Scientist: The target is an HTH luxR-type domain-containing protein from Micromonospora: MTAPAAQAPAVEISPTDLRALRFLAAGYTVRQTGTRLGLTGSAIAMRLLRMREHIGATTNAHAIAIAVRTGQLDLTETTR

The starting antibody Fv, with its heavy chain (HC) and light chain (LC) each numbered sequentially, is: VH: QVQLVQSGAELKKPGSSVKVSCKASGYTLTNKIINWVKQAPGQGLEWIGRILALNSDTHYNQDFKDKATLTVDKSTNTAYMELSSLRSEDTAVYYCARESDHALGDWGQGTLVTVSS VL: DIQMTQSPSTLSASVGDRVTITCKASENVGEKLSWYQQKPGKAPKLLIYGASILHTGVPSRFSGSGSGTDFTLTISSLQPDDFATYYCGQFSLYSGTFGQGTKVEVK

Predicted structure:
């Protein structure tokens, strides 16, 4: 899966799913992410799977890349 | 530290155009969405549109489709909004803001555009 | 074409009061609702995003709730710094809308 094409509309990621991706990008495991969102390990895993299917991502890392490239998730700490 | 710095105040005559700049420092605009917002004197906030710098994917409020044009110059890390055919009701402070998580977290300081005959 | 309706338009309050502002969306926006504070002569400042998530650096007396069409911003104990105008906003990848604002002023 590549970055969205210039003519294809980006697929919107929900605020809850963006929060999950932010925890994963910060180095939390899926289980730890679930705990932060008040979900069991299996519930968060299923939620992430459904999000990936919705946006066409093959992995959670791929989902993070899509979120960043479409401007929905800003992980950039200001660097000098 | 993310910062958006807008160009200075403009005094314009009806019928002219103006181009407001919004320069990002502390990060590159490439994967960022920049929104533009109007606030007429004493009024609330009105969304103009937004642009994704990577591919110039742009969406406008229907009320501004024939008024505003949004662009980005990636080489200067600057977003622009051009307002055409200026009228007195275009007098306002105009803001740029960076979007993340479907919210406008970083705002420019605003640019006053005054249109008077 | 989403419209956001805030109430009340103006609210008089004293320091220490619990303040509640509501925002109604004309259609389901899920959790894509954010709250902003603006003081005269200043740019708006993000308080809450994702309906209920506190933005970095915002005091914990601010909270947000709601989903779908009905949303609430609450200030648990109003402080002098909180007299300002508050806006709700909704931003998708394709559109954006602000509510008309709620001015919180000294009683």
């Amino acid at each position: 899966m590549t970055a969205p094409a210039a003519q294809a509309p980006a697929v919107e990621i929900s605020p809850t799913d963006l929060r999950a991706l932010r925890f994963l990008a910060a180095g939390y495991t899926v289980r730890q992410t679930g705990t932060r969102l008040g979900l069991t390990g299996s519930a968060i895993a299923m939620r992430l799977l459904r999000m990936r299917e919705h946006i066409g991502a093959t992995t959670n890392a791929h989902a993070i890349a899509i979120a960043v490239r479409t401007g929905q998730l800003d992980l950039t700490e200001t660097t000098r | 530290q993310v910062q958006l710095v807008q160009s200075g105040a403009e005094l314009k005559k009806p019928g002219s155009s103006v181009k407001v700049s919004c320069k990002a420092s502390g990060y590159t605009l490439t994967n960022k969405i920049i929104n533009w917002v109007k606030q007429a004197p004493g009024q609330g906030l009105e969304w103009i549109g937004r642009i994704l710098a990577l591919n110039s994917d742009t969406h406008y409020n229907q009320d501004f489709k024939d008024k505003a044009t949004l662009t980005v110059d990636k080489s200067t890390n600057t977003a622009y909004m051009e307002l055409s055919s200026l009228r007195s009701e275009d007098t306002a402070v105009y803001y740029c803001a960076r979007e993340s998580d479907h919210a406008l977290g970083d705002w420019g300081q605003g640019t006053l555009v005054t249109v008077s005959s | 074409d989403i419209q956001m309706t805030q109430s009340p338009s103006t609210l008089s309050a004293s320091v220490g009061d619990r303040v509640t502002i509501t925002c109604k969306a004309s259609e389901n926006v899920g959790e894509k609702l954010s709250w902003y504070q603006q003081k005269p002569g200043k740019a708006p400042k993000l308080l809450i995003y994702g309906a209920s998530i506190l933005h970095t650096g915002v005091p914990s007396r601010f909270s947000g709730s709601g989903s779908g069409t009905d949303f609430t911003l609450t200030i648990s104990s109003l402080q002098p710094d909180d007299f300002a105008t508050y806006y709700c906003g909704q931003f998708s990848l394709y559109s954006g809308t602000f509510g008309q604002g709620t001015k919180v002023e000294v009683k």

Colleague: All structures and binding changes here come from a model's predictions, not from measurements.

Scientist: What happens with HC R to H at position 98 and H to K at position 102?

Colleague: The pair is predicted to be harmless but no improvement, so the start remains the running best. HC H98 gives up a salt bridge to target D74, while HC K102 gains one to target E12 and trades a hydrogen bond with the target's I13 backbone for one with Q72. These changes may cancel out.

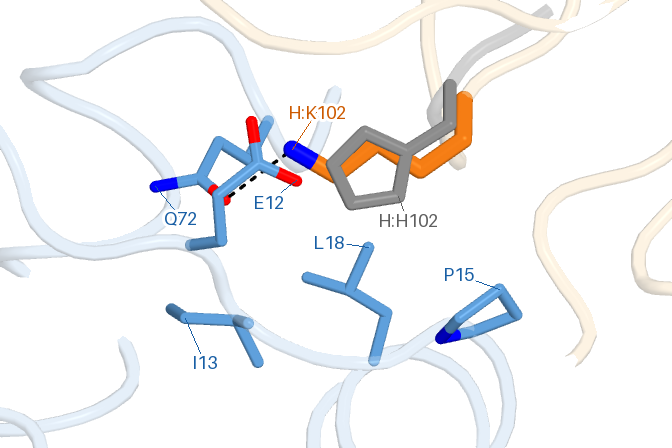
HC H to K at position 102, with the old side chain gray, the new one orange, and target E12, I13 and Q72 blue. Here and below, any dashes link polar atoms that lie close in one sampled model; some don't hold up in repeat predictions, and the text doesn't count them.

Scientist: And HC G to R at position 105, with LC K to R at position 32?

Colleague: That is a predicted gain, and both mutations carry forward. HC R105 forms a salt bridge with target E77, where glycine has no stable contact. LC R32 keeps the bridge to target E12 but leaves P15. The added charge pair is the likelier cause, though neither mutation is tested alone.

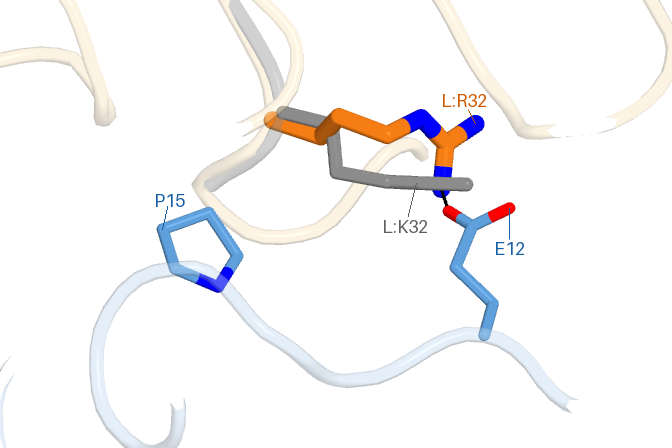
LC K to R at position 32, with target E12 and P15.

Scientist: What about HC K to R at position 32 and E to Q at 99, plus LC E to V at 31 and H to K at 55?

Colleague: This variant is expected to enhance affinity and becomes the running best. HC R32 turns a glancing contact with target D74 into a salt bridge. LC V31 still rests against target P15 but loses a hydrogen bond to T16. HC Q99 and LC K55 make little contact, although the overall shift toward positive charge may suit this acidic site. Elsewhere, HC N31 and H102 gain hydrogen bonds to target R69 and E12, respectively.

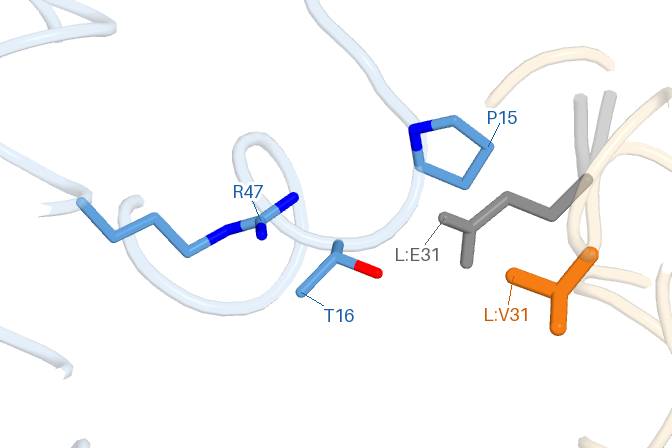
LC E to V at position 31, with target P15 and T16.

Scientist: How about HC N to Y at position 31, N to D at 55 and H to M at 102?

Colleague: A large predicted loss. The original residues hydrogen-bond to target R69, A6, E12 and I13. Losing those bonds may matter, but the variant cannot be placed reliably on the target, so its contacts are unknown.

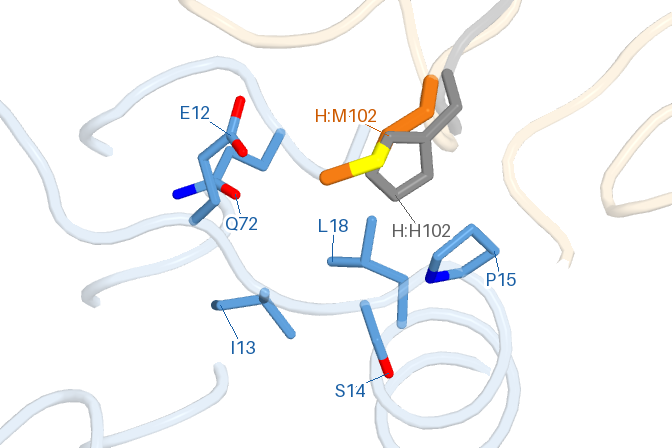
HC H to M at position 102, with target E12, I13 and P15.

Scientist: Suppose HC has N to L at position 31 and S to N at 100, and LC has Y to H at 49 and S to N at 92?

Colleague: That is expected to hurt badly. Leucine's side chain cannot replace the hydrogen bond from HC N31 to the target's R69 backbone. HC N100 keeps its bond to target D74, but neighboring HC D101 loses its backbone pairing with target Q72, suggesting a shifted loop.

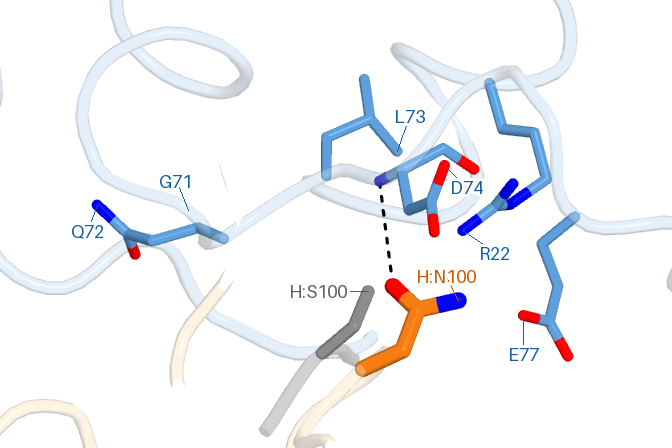
HC S to N at position 100, with target Q72 and D74.

Scientist: And HC I to Y at position 33 and S to A at 100, with LC K to Q at 55?

Colleague: The set is predicted to be very harmful, and no dependable complex emerges. HC I33 lies against target G71 and Q72, where tyrosine might be too bulky, but the mutations cannot be separated here.

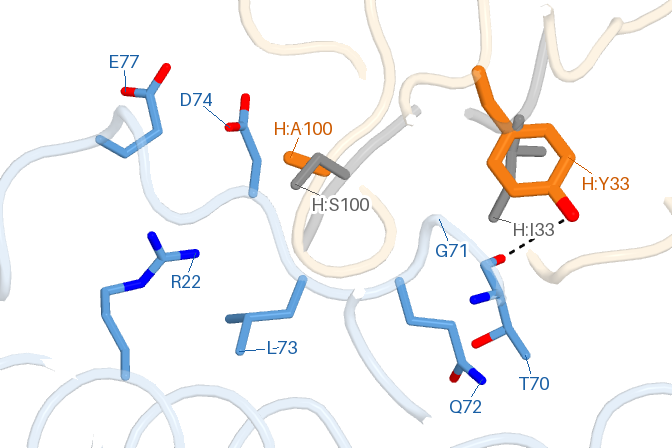
HC I to Y at position 33 and S to A at 100, with target G71, Q72 and D74.

Scientist: What do HC H to G at position 102 and R to D at 105 do?

Colleague: They are expected to reduce affinity sharply. Glycine gives up histidine's hydrogen bonds and its fit against target S14, P15 and L18. Aspartate loses the salt bridge to target E77 and may be repelled by it.

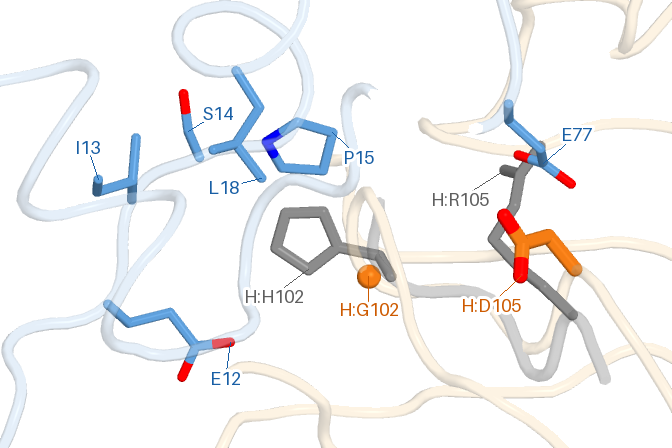
HC H to G at position 102 and R to D at 105, with target E12, P15, L18 and E77.

Scientist: And HC H to P at position 102, with LC I to L at 53, S to T at 92 and Y to M at 94?

Colleague: This is a predicted loss. HC P102 retains only target P15, and LC M94 loses tyrosine's bond to the target's E12 backbone. New contacts from LC L53 to target R80 and LC T92 to target E12 apparently do not compensate.

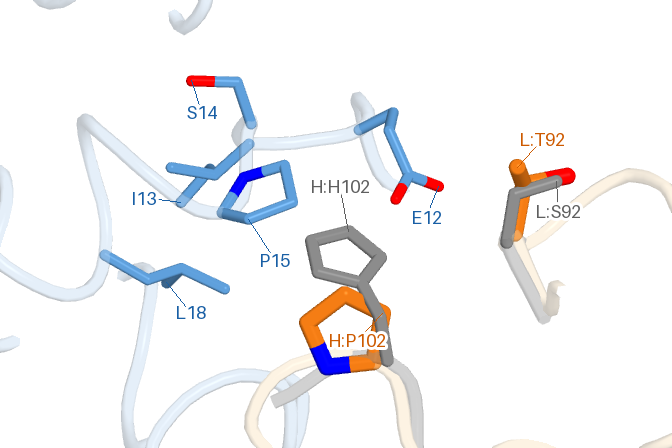
HC H to P at position 102 and LC S to T at 92, with target E12 and P15.

Scientist: How do HC L to I at position 54 and S to L at 100 fare with LC R to M at 32?

Colleague: They are predicted to be strongly harmful. HC L100 swaps a hydrogen bond for contact with target L73, D74 and E77, while HC I54 and N31 loosen their hold on target R69. LC M32 still meets target P15. The larger side chain at HC 100 may displace the target.

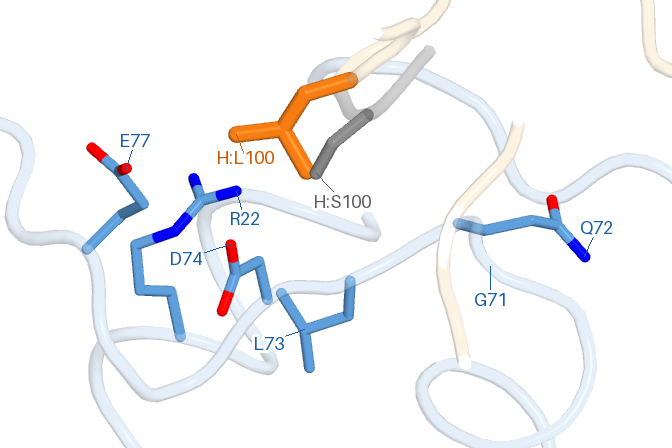
HC S to L at position 100, with target L73, D74 and E77.

Scientist: What about HC N to F at position 31, S to V at 100 and H to M at 102, plus LC G to R at 30?

Colleague: The predicted loss is large, with no trustworthy structure to explain it. The HC mutations all replace hydrogen-bonding side chains with hydrophobic ones, a plausible cost.

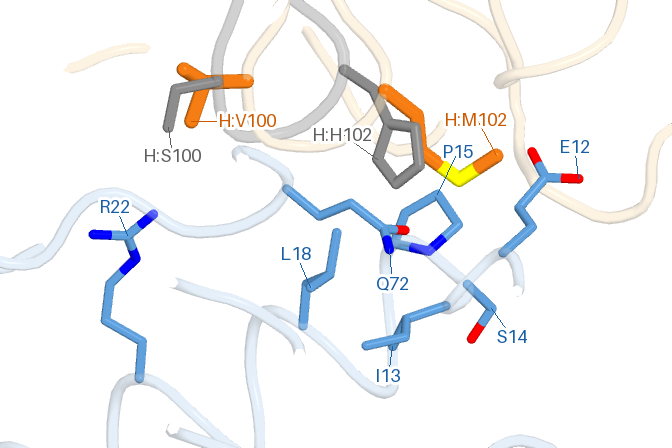
HC H to M at position 102 and S to V at 100, with target E12, P15 and Q72.

Scientist: And HC D to G at position 101, with LC L to D at 54?

Colleague: Those are expected to hurt greatly. HC G101 keeps the backbone bond to target Q72 but loses the salt bridge to R22. LC D54 gains a bridge to target R80, which, at the chain's end, seems a poor substitute.

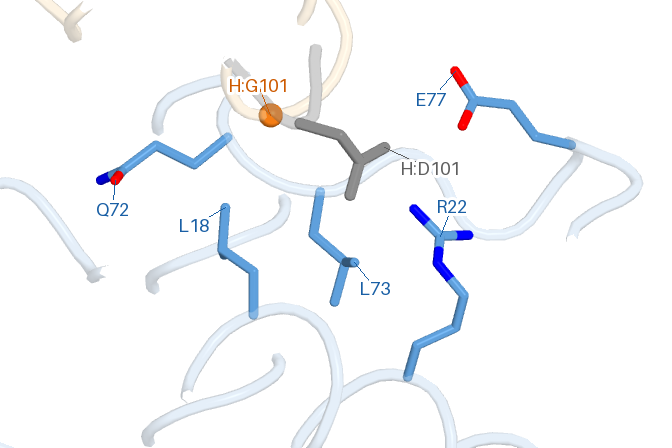
HC D to G at position 101, with target R22 and Q72.

Scientist: What about HC S to A at position 100 and A to S at 103, with LC I to L at 53?

Colleague: The combination is predicted to be helpful and becomes the running best. HC A100 loses the hydrogen bond to target D74, HC S103 has no stable contact, and LC L53 stays against target R19. HC I33 picks up target T70, but the contacts do not clearly explain the gain. Serine's bond appears dispensable.

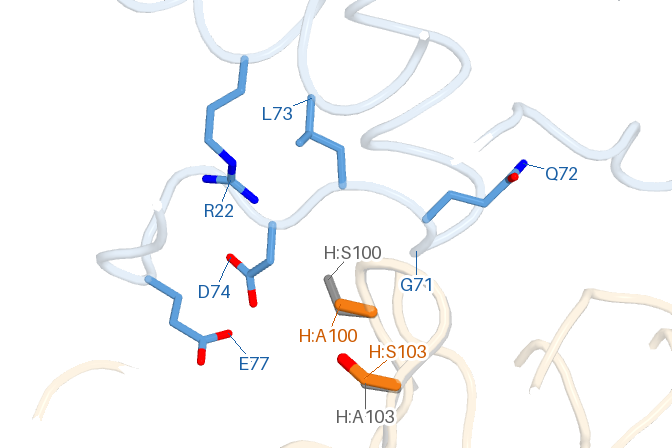
HC S to A at position 100 and A to S at 103, with target G71, Q72 and D74.

Scientist: How about HC R to Q at position 105 and LC R to F at 32?

Colleague: That brings a large predicted loss. Neutral HC Q105 no longer engages target E77. LC F32 adds contact with target S14, but LC Y94 loses its bond to target E12. Removing positive charge near these acids probably contributes.

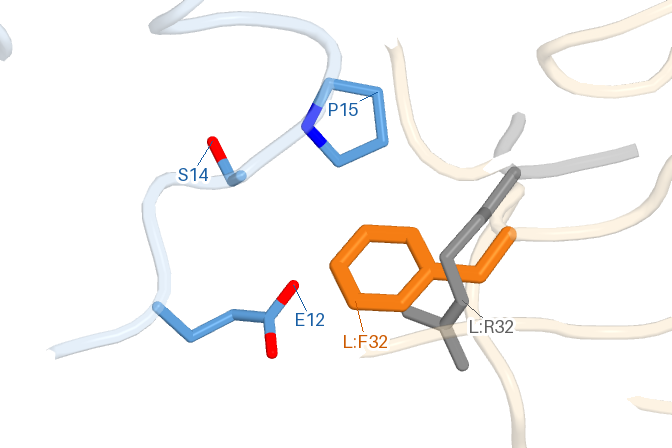
LC R to F at position 32, with target E12, S14 and P15.

Scientist: And HC H to V at position 102, with LC Y to W at 49?

Colleague: This variant is expected to reduce affinity substantially. HC V102 touches only target P15 and lacks histidine's hydrogen bonds. LC W49, in the framework, merely grazes target T79 and R80.

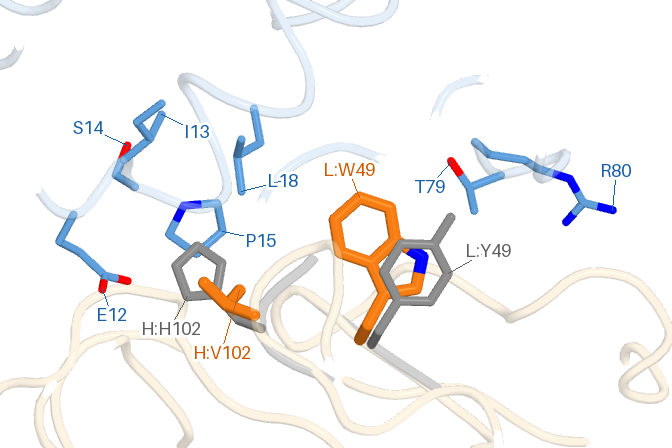
HC H to V at position 102 and LC Y to W at 49, with target P15, T79 and R80.

Scientist: What happens with HC D to Y at position 101, plus LC S to G at 92 and Y to F at 94?

Colleague: They are predicted to be very harmful. HC Y101 spreads across target R22, L73, D74 and T79 but forfeits the R22 salt bridge. LC F94 lacks tyrosine's hydroxyl and loses the bond to target E12, while LC G92 stays peripheral. Broader contact apparently cannot replace those polar interactions.

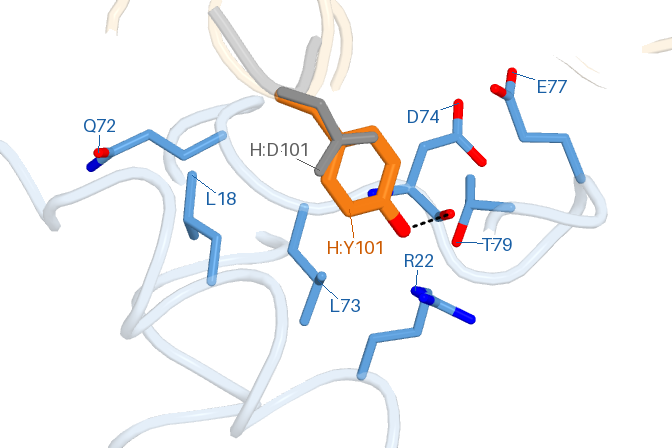
HC D to Y at position 101, with target R22, L73, D74 and T79.

Scientist: Which design is best overall?

Colleague: The one with HC R32, Q99, A100, S103 and R105 and LC V31, R32, L53 and K55. It shows a large predicted gain over the start, with a confidently modelled interface: VH: QVQLVQSGAELKKPGSSVKVSCKASGYTLTNRIINWVKQAPGQGLEWIGRILALNSDTHYNQDFKDKATLTVDKSTNTAYMELSSLRSEDTAVYYCARQADHSLRDWGQGTLVTVSS VL: DIQMTQSPSTLSASVGDRVTITCKASENVGVRLSWYQQKPGKAPKLLIYGASLLKTGVPSRFSGSGSGTDFTLTISSLQPDDFATYYCGQFSLYSGTFGQGTKVEVK

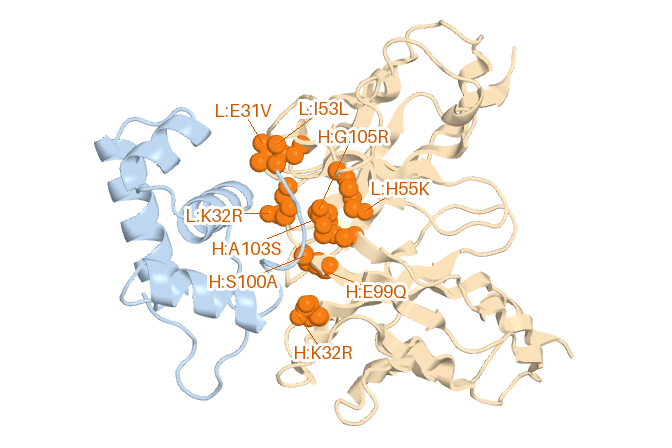
The final complex, with the target pale blue, the binder pale orange and the mutated side chains as orange spheres.

Scientist: So what does this target want from a binder?

Colleague: The predictions favor matched charges: arginines at HC 32, 98 and 105 facing target D74 and E77, and aspartate at HC 101 facing target R22. They favor histidine at HC 102, which hydrogen-bonds to target E12 and I13 while fitting against S14, P15 and L18, although lysine appears tolerated in the starting design alongside HC H98. HC N31 and LC Y94 supply hydrogen bonds to the target backbone, and aliphatic side chains at HC 33, 52 and 54 and LC 31, 53 and 93 provide the surrounding contact.

They also favor keeping HC 100 small, and avoiding nonpolar replacements at HC 31, HC 102 and LC 94 or loss of the bridges to target R22 and E77. Because every variant combines mutations, each of these preferences is an inference.